# Designing a minibinder for an inhibitor I9 domain-containing protein

The target is an inhibitor I9 domain-containing protein from leotiomyceta.

Target sequence: MGTGAPRRSVIVTFPDDTPASVVEAAKKAITDAGGSITHSYNLIKGFAAEATTSSLNTVAALGVGYPPMIEDDQIVSIDDPDN

Starting minibinder: SELKRELKNYIKRVLRENRDIKNPDELFELIQRALKRIEEERGMRAAVERIDSEDGREIVFLLKFERGGRTYVIEIIAKRPSPGGKFEFLILKR

In silico complex, binder last:
Amino acid sequence: MGTGAPRRSVIVTFPDDTPASVVEAAKKAITDAGGSITHSYNLIKGFAAEATTSSLNTVAALGVGYPPMIEDDQIVSIDDPDN
Amino acid sequence: SELKRELKNYIKRVLRENRDIKNPDELFELIQRALKRIEEERGMRAAVERIDSEDGREIVFLLKFERGGRTYVIEIIAKRPSPGGKFEFLILKR
């Protein structure tokens, strides 16, 4: 199964004043495209996800007025010599 | 950013120095103390959210740091093969 669009592991963080509806629409855009929400956070208006590049472009577009920060969420052992 | 890298390196050092903690509540308290130290030393606001998996094998800690209108997030995952086991720690690469 190497033919599907690759998913990126990301943390998506919206501004603290972002309406909940925008955050939920962003999550829906990801899951509609076959991605998944790994964690939903309460401390931030944001979540961790495995998402296609196209769904992340949609997420960025939904954030007009509330631009999200989208960062790679690649985690490695604290003992990894490259970390 | 250099600040995020420095915060990450400090957190890694705290975890490395405390590998023998097996109690999830003690681990959470360790992280909270580390964040309080960062608040005091760097003039930042810091907070942590803890999310435990249902099977007791994983805890996610989301760390949020704020200074000067900027927000930094660091994700830590503490994993173990069974409840009561020793944790292995994973941290955001970037």

Nothing was measured in a lab: every structure and outcome here is a computed prediction.

## The first helix and the sheet

Round 1 made Leu15→Asn and Arg16→Val in the binder's first helix. Our model suggested that they severely hindered recognition of the target. Both original residues had leaned against the target's Ile78, with Arg16 also hydrogen-bonding to its backbone. The variant could not be placed reliably, perhaps because its shorter side chains left that hydrophobic residue uncovered.

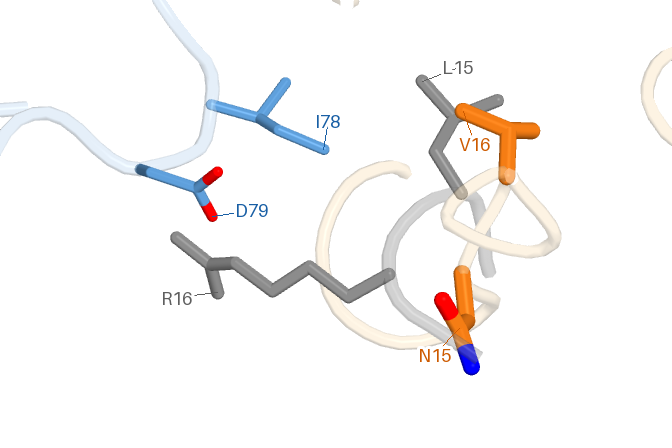
Leu15→Asn and Arg16→Val overlaid on the parent's pose near Ile78 and Asp79, with old side chains gray, new ones orange and target residues blue. Dashes in these pictures mark polar contacts in a single prediction; a bond that most other predictions lack is treated as absent in the text.

Round 2 tried Ile51→Lys in strand 1 and Ile91→Phe in strand 4. According to the model, binding likely diminished sharply. Phe91 kept its backbone hydrogen bond to the target's Val76 and its contact with Ile78. Lys51, however, left the target's Tyr41 and only grazed His39 and Ser40, so lost hydrophobic contact was a plausible cause.

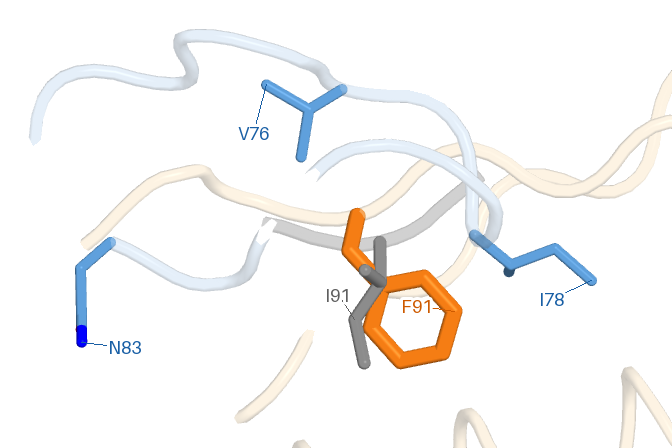
Ile91→Phe with the target's Val76, Ile78 and Asn83.

Round 3 introduced Glu49→Tyr in strand 1 and Glu75→Leu in strand 3, and predicted affinity fell steeply. Glu49 had lain along the target's Tyr41, Asn42 and Leu43, hydrogen-bonding to the backbone of the latter two. Glu75 had touched the target's Ile11 and hydrogen-bonded to Tyr41. No dependable complex emerged, possibly because those polar anchors were gone.

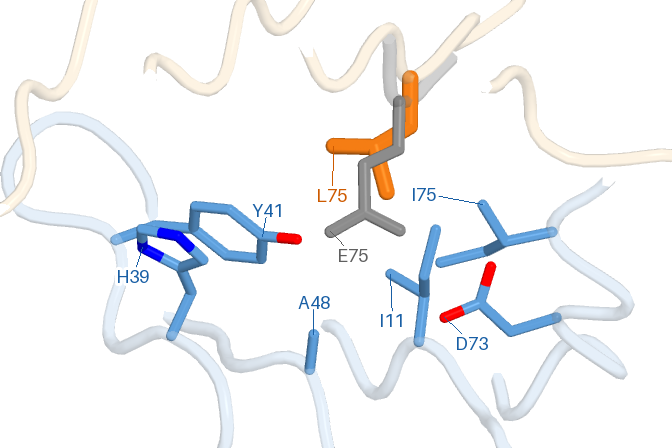
Glu75→Leu with the target's Ile11, Tyr41, Asp73 and Ile75.

Round 4 paired Glu49→Lys with Ile77→Leu in strand 3. Our calculations indicated that this strongly disfavored complex formation, leaving the binder's position uncertain. Ile77 had rested on the target's Ile75, and leucine was a conservative replacement. Lysine seemed the likelier problem, since it cannot accept hydrogen bonds from backbone amides as glutamate can.

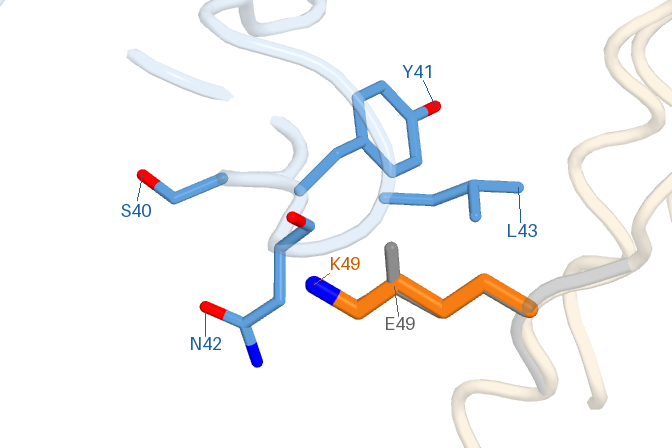
Glu49→Lys overlaid on the parent's pose beside the target's Tyr41, Asn42 and Leu43.

## The edge strand and the charged positions

With round 5's Leu15→Ala, Val48→Phe, Phe89→Gln and Leu92→Tyr in place, the binder appeared to badly underperform the parent in the model. Leu15 and Phe89 had both covered the target's Ile78, Leu92 had met Asp73, and Val48 had brushed Leu43. Stripping hydrophobic cover from Ile78 might explain why no convincing complex formed, though no edit could be singled out.

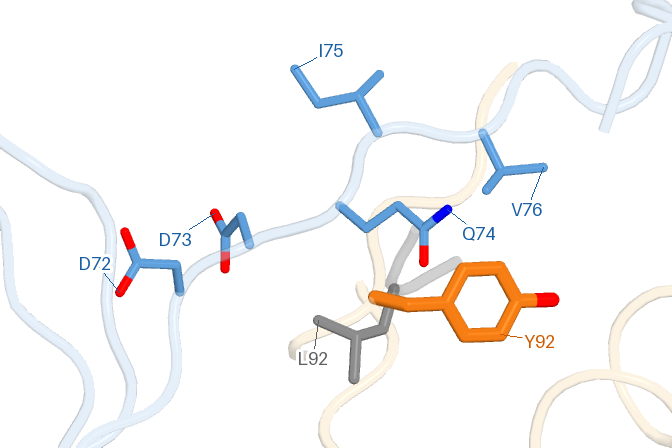
Leu92→Tyr with the target's Asp72 through Val76.

Round 6 engineered Lys64→Val into strand 2 and Lys93→Leu just past strand 4, greatly loosening predicted binding. Leu93 retained the contacts with the target's Gln74 and Val76. Val64 still touched the target's Leu43 but lost Ile44 and the salt bridge to Asp16, suggesting that lysine's length and charge mattered. The binder's Lys4 also lost its salt bridge to the target's Glu71.

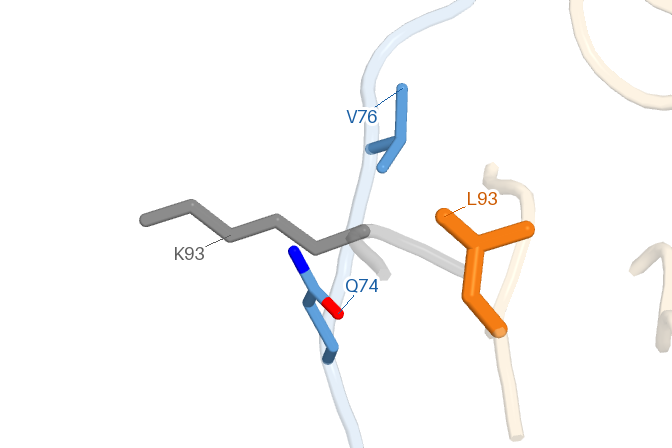
Lys93→Leu near the target's Gln74 and Val76, with the parent overlaid on the new pose.

Round 7 combined Glu49→Arg with Glu66→Gln in strand 2. The model suggested that recognition suffered heavily, and offered no reliable arrangement. Glutamine removed a negative charge near the target's Asp16, which should have eased repulsion. Suspicion therefore fell on arginine, another poor acceptor for the target's Asn42–Leu43 backbone.

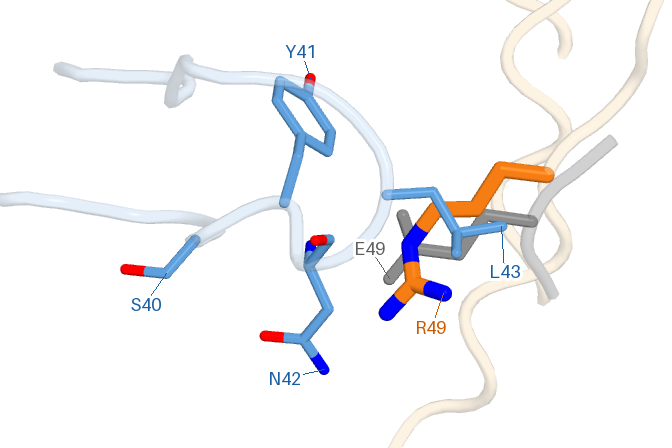
Glu49→Arg with the target's Tyr41, Asn42 and Leu43.

Round 8 made Glu75→Lys and, in strand 4, Leu90→Phe. From what the model said, they likely enhanced binding. Lys75 gave up the contacts with the target's Ile11 and Tyr41 but turned repulsion from Asp73 into a salt bridge. Phe90 laid a larger ring over the target's Ile75, Val76 and Ser77, where leucine had been. Either could have helped, and this design became the parent.

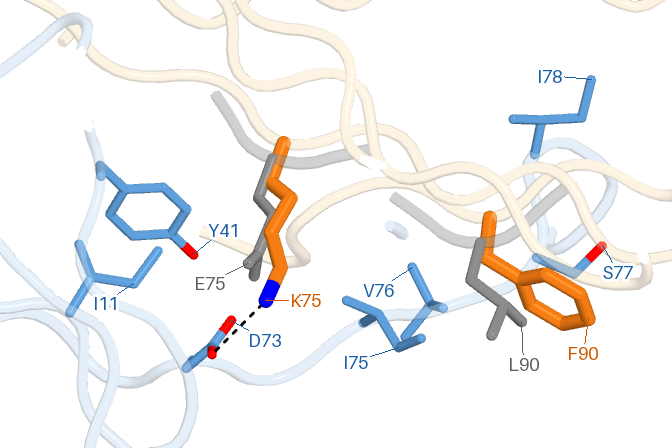
Edits Glu75→Lys and Leu90→Phe with the target's Asp73, Ile75, Val76 and Ser77.

## Hydrophobic patches and their rim

Round 9 brought Leu15→Ile and Leu62→Glu, and computed affinity dropped a long way. Leu15 had touched the target's Ile78, while Leu62, in strand 2, had nestled against Tyr41 and Ile44. The model could not settle on a complex. A charge in that oily patch was probably costly, although isoleucine also suits a helix less well than leucine.

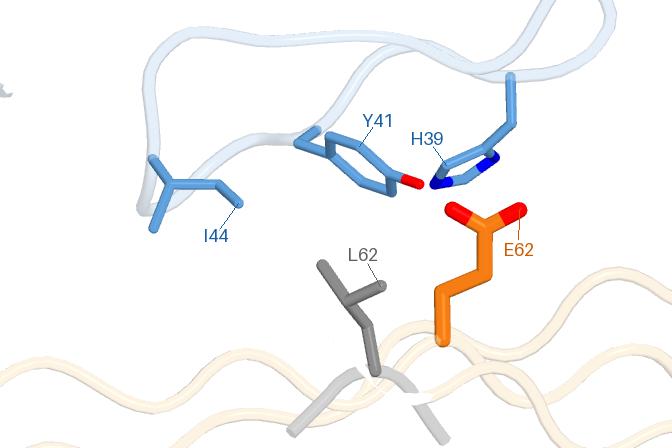
Leu62→Glu with the target's His39, Tyr41 and Ile44.

Round 10 tried Arg42→Phe in helix 2 and Leu92→Ser. Our calculations indicated that they favored complex formation. Neither residue at binder position 42 held a lasting contact. Leu92 had pressed against the target's Ile11 and Asp73, whereas serine only skimmed Gln74, Ile75 and Asn83. The smaller residue may have made room for the binder's Lys75, which now reached the target's Ile75. Both edits were carried forward.

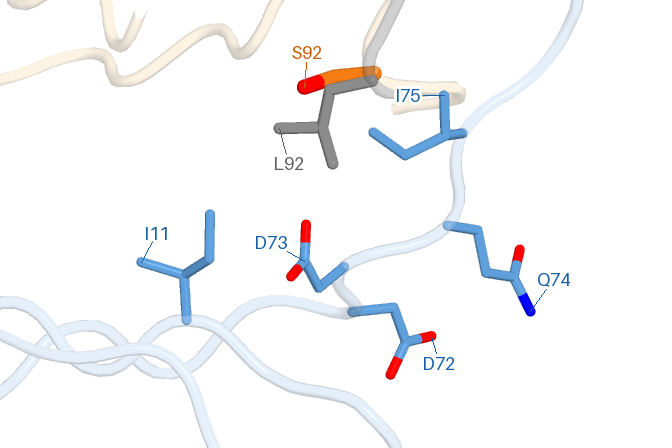
Leu92→Ser with the target's Ile11, Asp73, Gln74 and Ile75.

With Glu66→Ala and Ser92→Thr in round 11, the binder was predicted to roughly match the parent. Threonine made the same glancing contacts as serine. Alanine removed the like charge near the target's Asp16 without adding a contact, hinting that this repulsion was minor. The parent stayed.

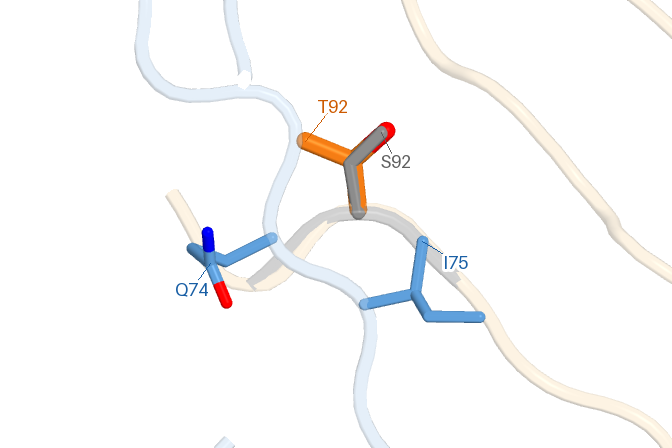
Ser92→Thr with the target's Gln74 and Ile75.

Round 12 put Arg19→Lys, Ala47→Val, Glu49→Phe and Ile91→Val into the parent and drastically loosened modelled binding. Arg19, in a loop, had formed a salt bridge with the target's Asp79, Ala47 had touched Leu43, and Ile91 had met Ile78. No trustworthy complex remained. The largest chemical change was Phe49, whose ring could not replace glutamate's hydrogen bonds.

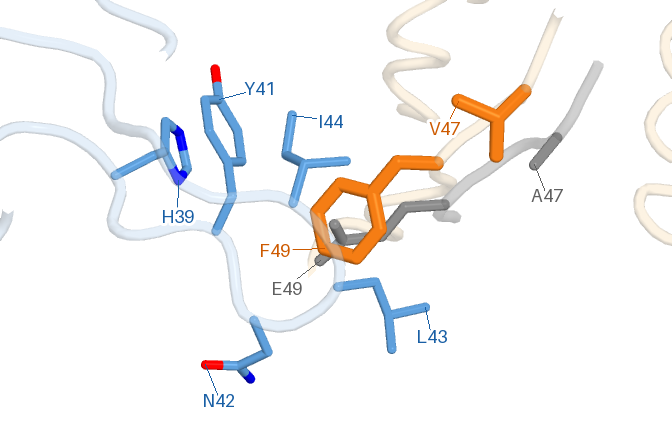
Glu49→Phe and Ala47→Val with the target's Tyr41 through Ile44.

## The strand pairing and the Tyr41 loop

Round 13 made Glu49→Leu, Phe89→Met, Ile91→Tyr and Lys93→Met. Our model suggested that these seriously hindered recognition, with no clear docking. Binder positions 89, 91 and 93 had paired backbones with the target's Ile78, Val76 and Gln74, respectively. Such bonds can survive side-chain swaps, so losing Glu49 or altering the fit around Ile78 seemed likelier explanations.

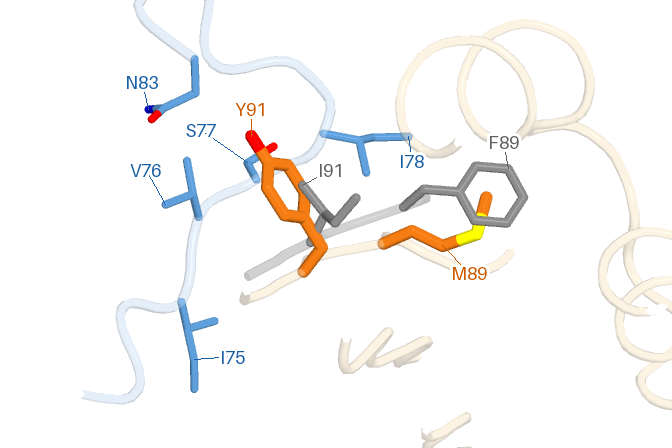
Ile91→Tyr and Phe89→Met with the target's Ile75 through Ile78.

Round 14 tested Leu62→Phe and Phe90→Ile, which the model said likely diminished binding by a wide margin. Phe62 kept the target's Tyr41 but traded Ile44 for Ile11, and Ile90 no longer reached Ser77. The binder's Ala47 and Lys64 also came away from the target's Leu43. Both replacements were hydrophobic, so shape apparently mattered too.

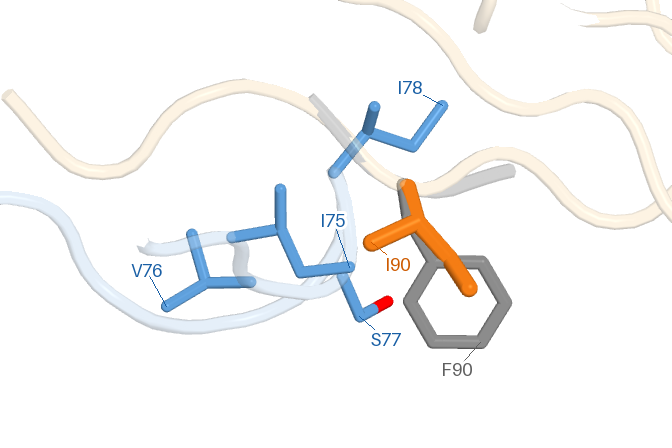
Phe90→Ile with the target's Ile75, Val76 and Ser77.

Round 15 introduced Glu49→Ser, Lys64→Arg, Phe89→Gln and Phe90→Val, and predicted affinity plunged, leaving no credible complex. Arginine kept the charge that had faced the target's Asp16. Serine was probably too short to reach the Asn42–Leu43 backbone, however, and the two lost rings had covered the target from Ile75 to Ile78.

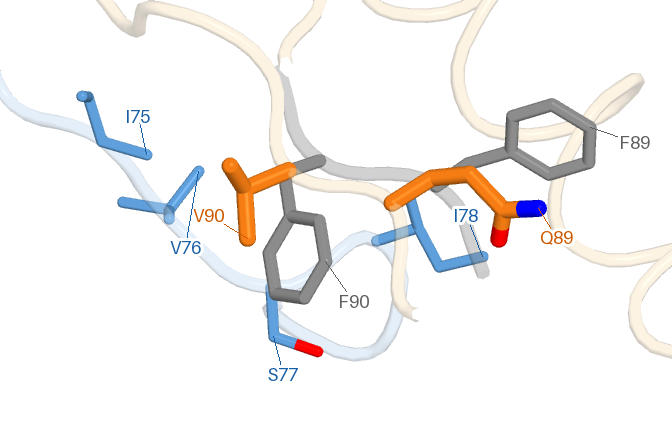
Phe90→Val and Phe89→Gln with the target's Ile75 through Ile78.

Round 16 combined Ile21→Val, Ala47→Gly, Ile77→Val and Lys79→Arg. Our calculations indicated that the set favored complex formation. Val21, in a loop, stayed off the interface, and Gly47 only brushed the target's Leu43. In strand 3, Val77 kept its contact with the target's Ile75, Arg79 grazed that residue, and Lys75 lost it. These contacts did not explain the gain. This design became the parent.

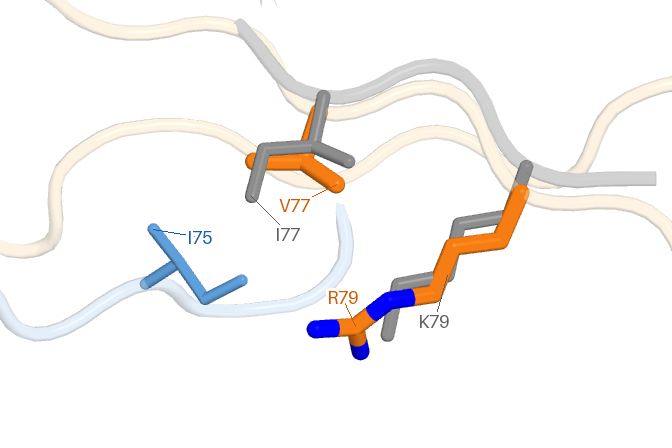
Ile77→Val and Lys79→Arg with the target's Ile75.

With Glu49→Phe and Leu62→Glu in round 17, the binder appeared to fall far short of the parent in the model. Phe49 still touched the target's Asn42 and Leu43, while Glu62 took over the hydrogen bonds to their backbone. That supported the idea that this loop wants an acceptor. But position 62 lost the target's Ile44, and binder residues 49 and 51 both lost Tyr41, so the relocated acceptor apparently could not compensate.

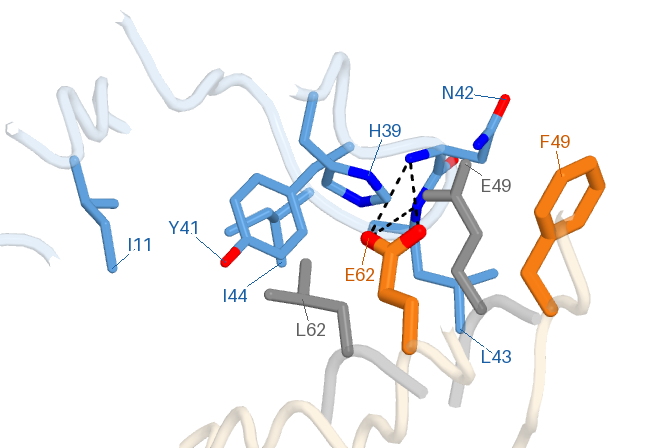
Leu62→Glu and Glu49→Phe with the target's Tyr41 through Ile44.

## What this target wants

The best design came from round 16 and also carried the edits from rounds 8 and 10. It was predicted to bind far better than the start, with a confidently modelled interface.

Final minibinder: SELKRELKNYIKRVLRENRDVKNPDELFELIQRALKRIEEEFGMRAGVERIDSEDGREIVFLLKFERGGRTYVIKIVARRPSPGGKFEFFISKR

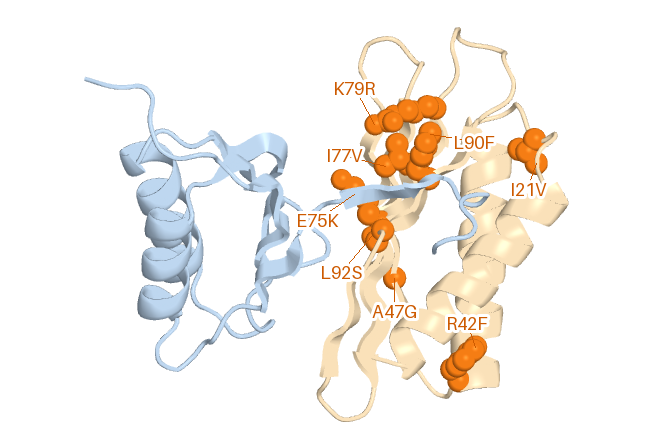
The final complex, with the target pale blue, the binder pale orange and side chains changed from the start as orange spheres.

Edits always came in groups, so individual preferences are inferences. The predictions favor a binder edge strand whose positions 89, 91 and 93 pair with the target's Gln74–Ile78 backbone. They favor hydrophobic cover for the target's Ile78 from Leu15, Phe89, Ile91 and the stem of Arg16, with Phe90 across the target's Ile75 to Ser77. Binder position 92 appears to suit a small serine or threonine.

At the target's Tyr41–Ile44 loop, the predictions favor Glu49 as a hydrogen-bond acceptor, supported by hydrophobic Ile51 and Leu62. They also favor positive binder residues facing the target's acids: Lys64 at Asp16, Lys75 at Asp73, Arg16 and Arg19 at Asp79, and Lys4 at Glu71.

They argue against charge or extra bulk at binder position 62, against uncovering the target's Ile78, and above all against replacing the binder's Glu49: every variant without it was predicted to bind far worse.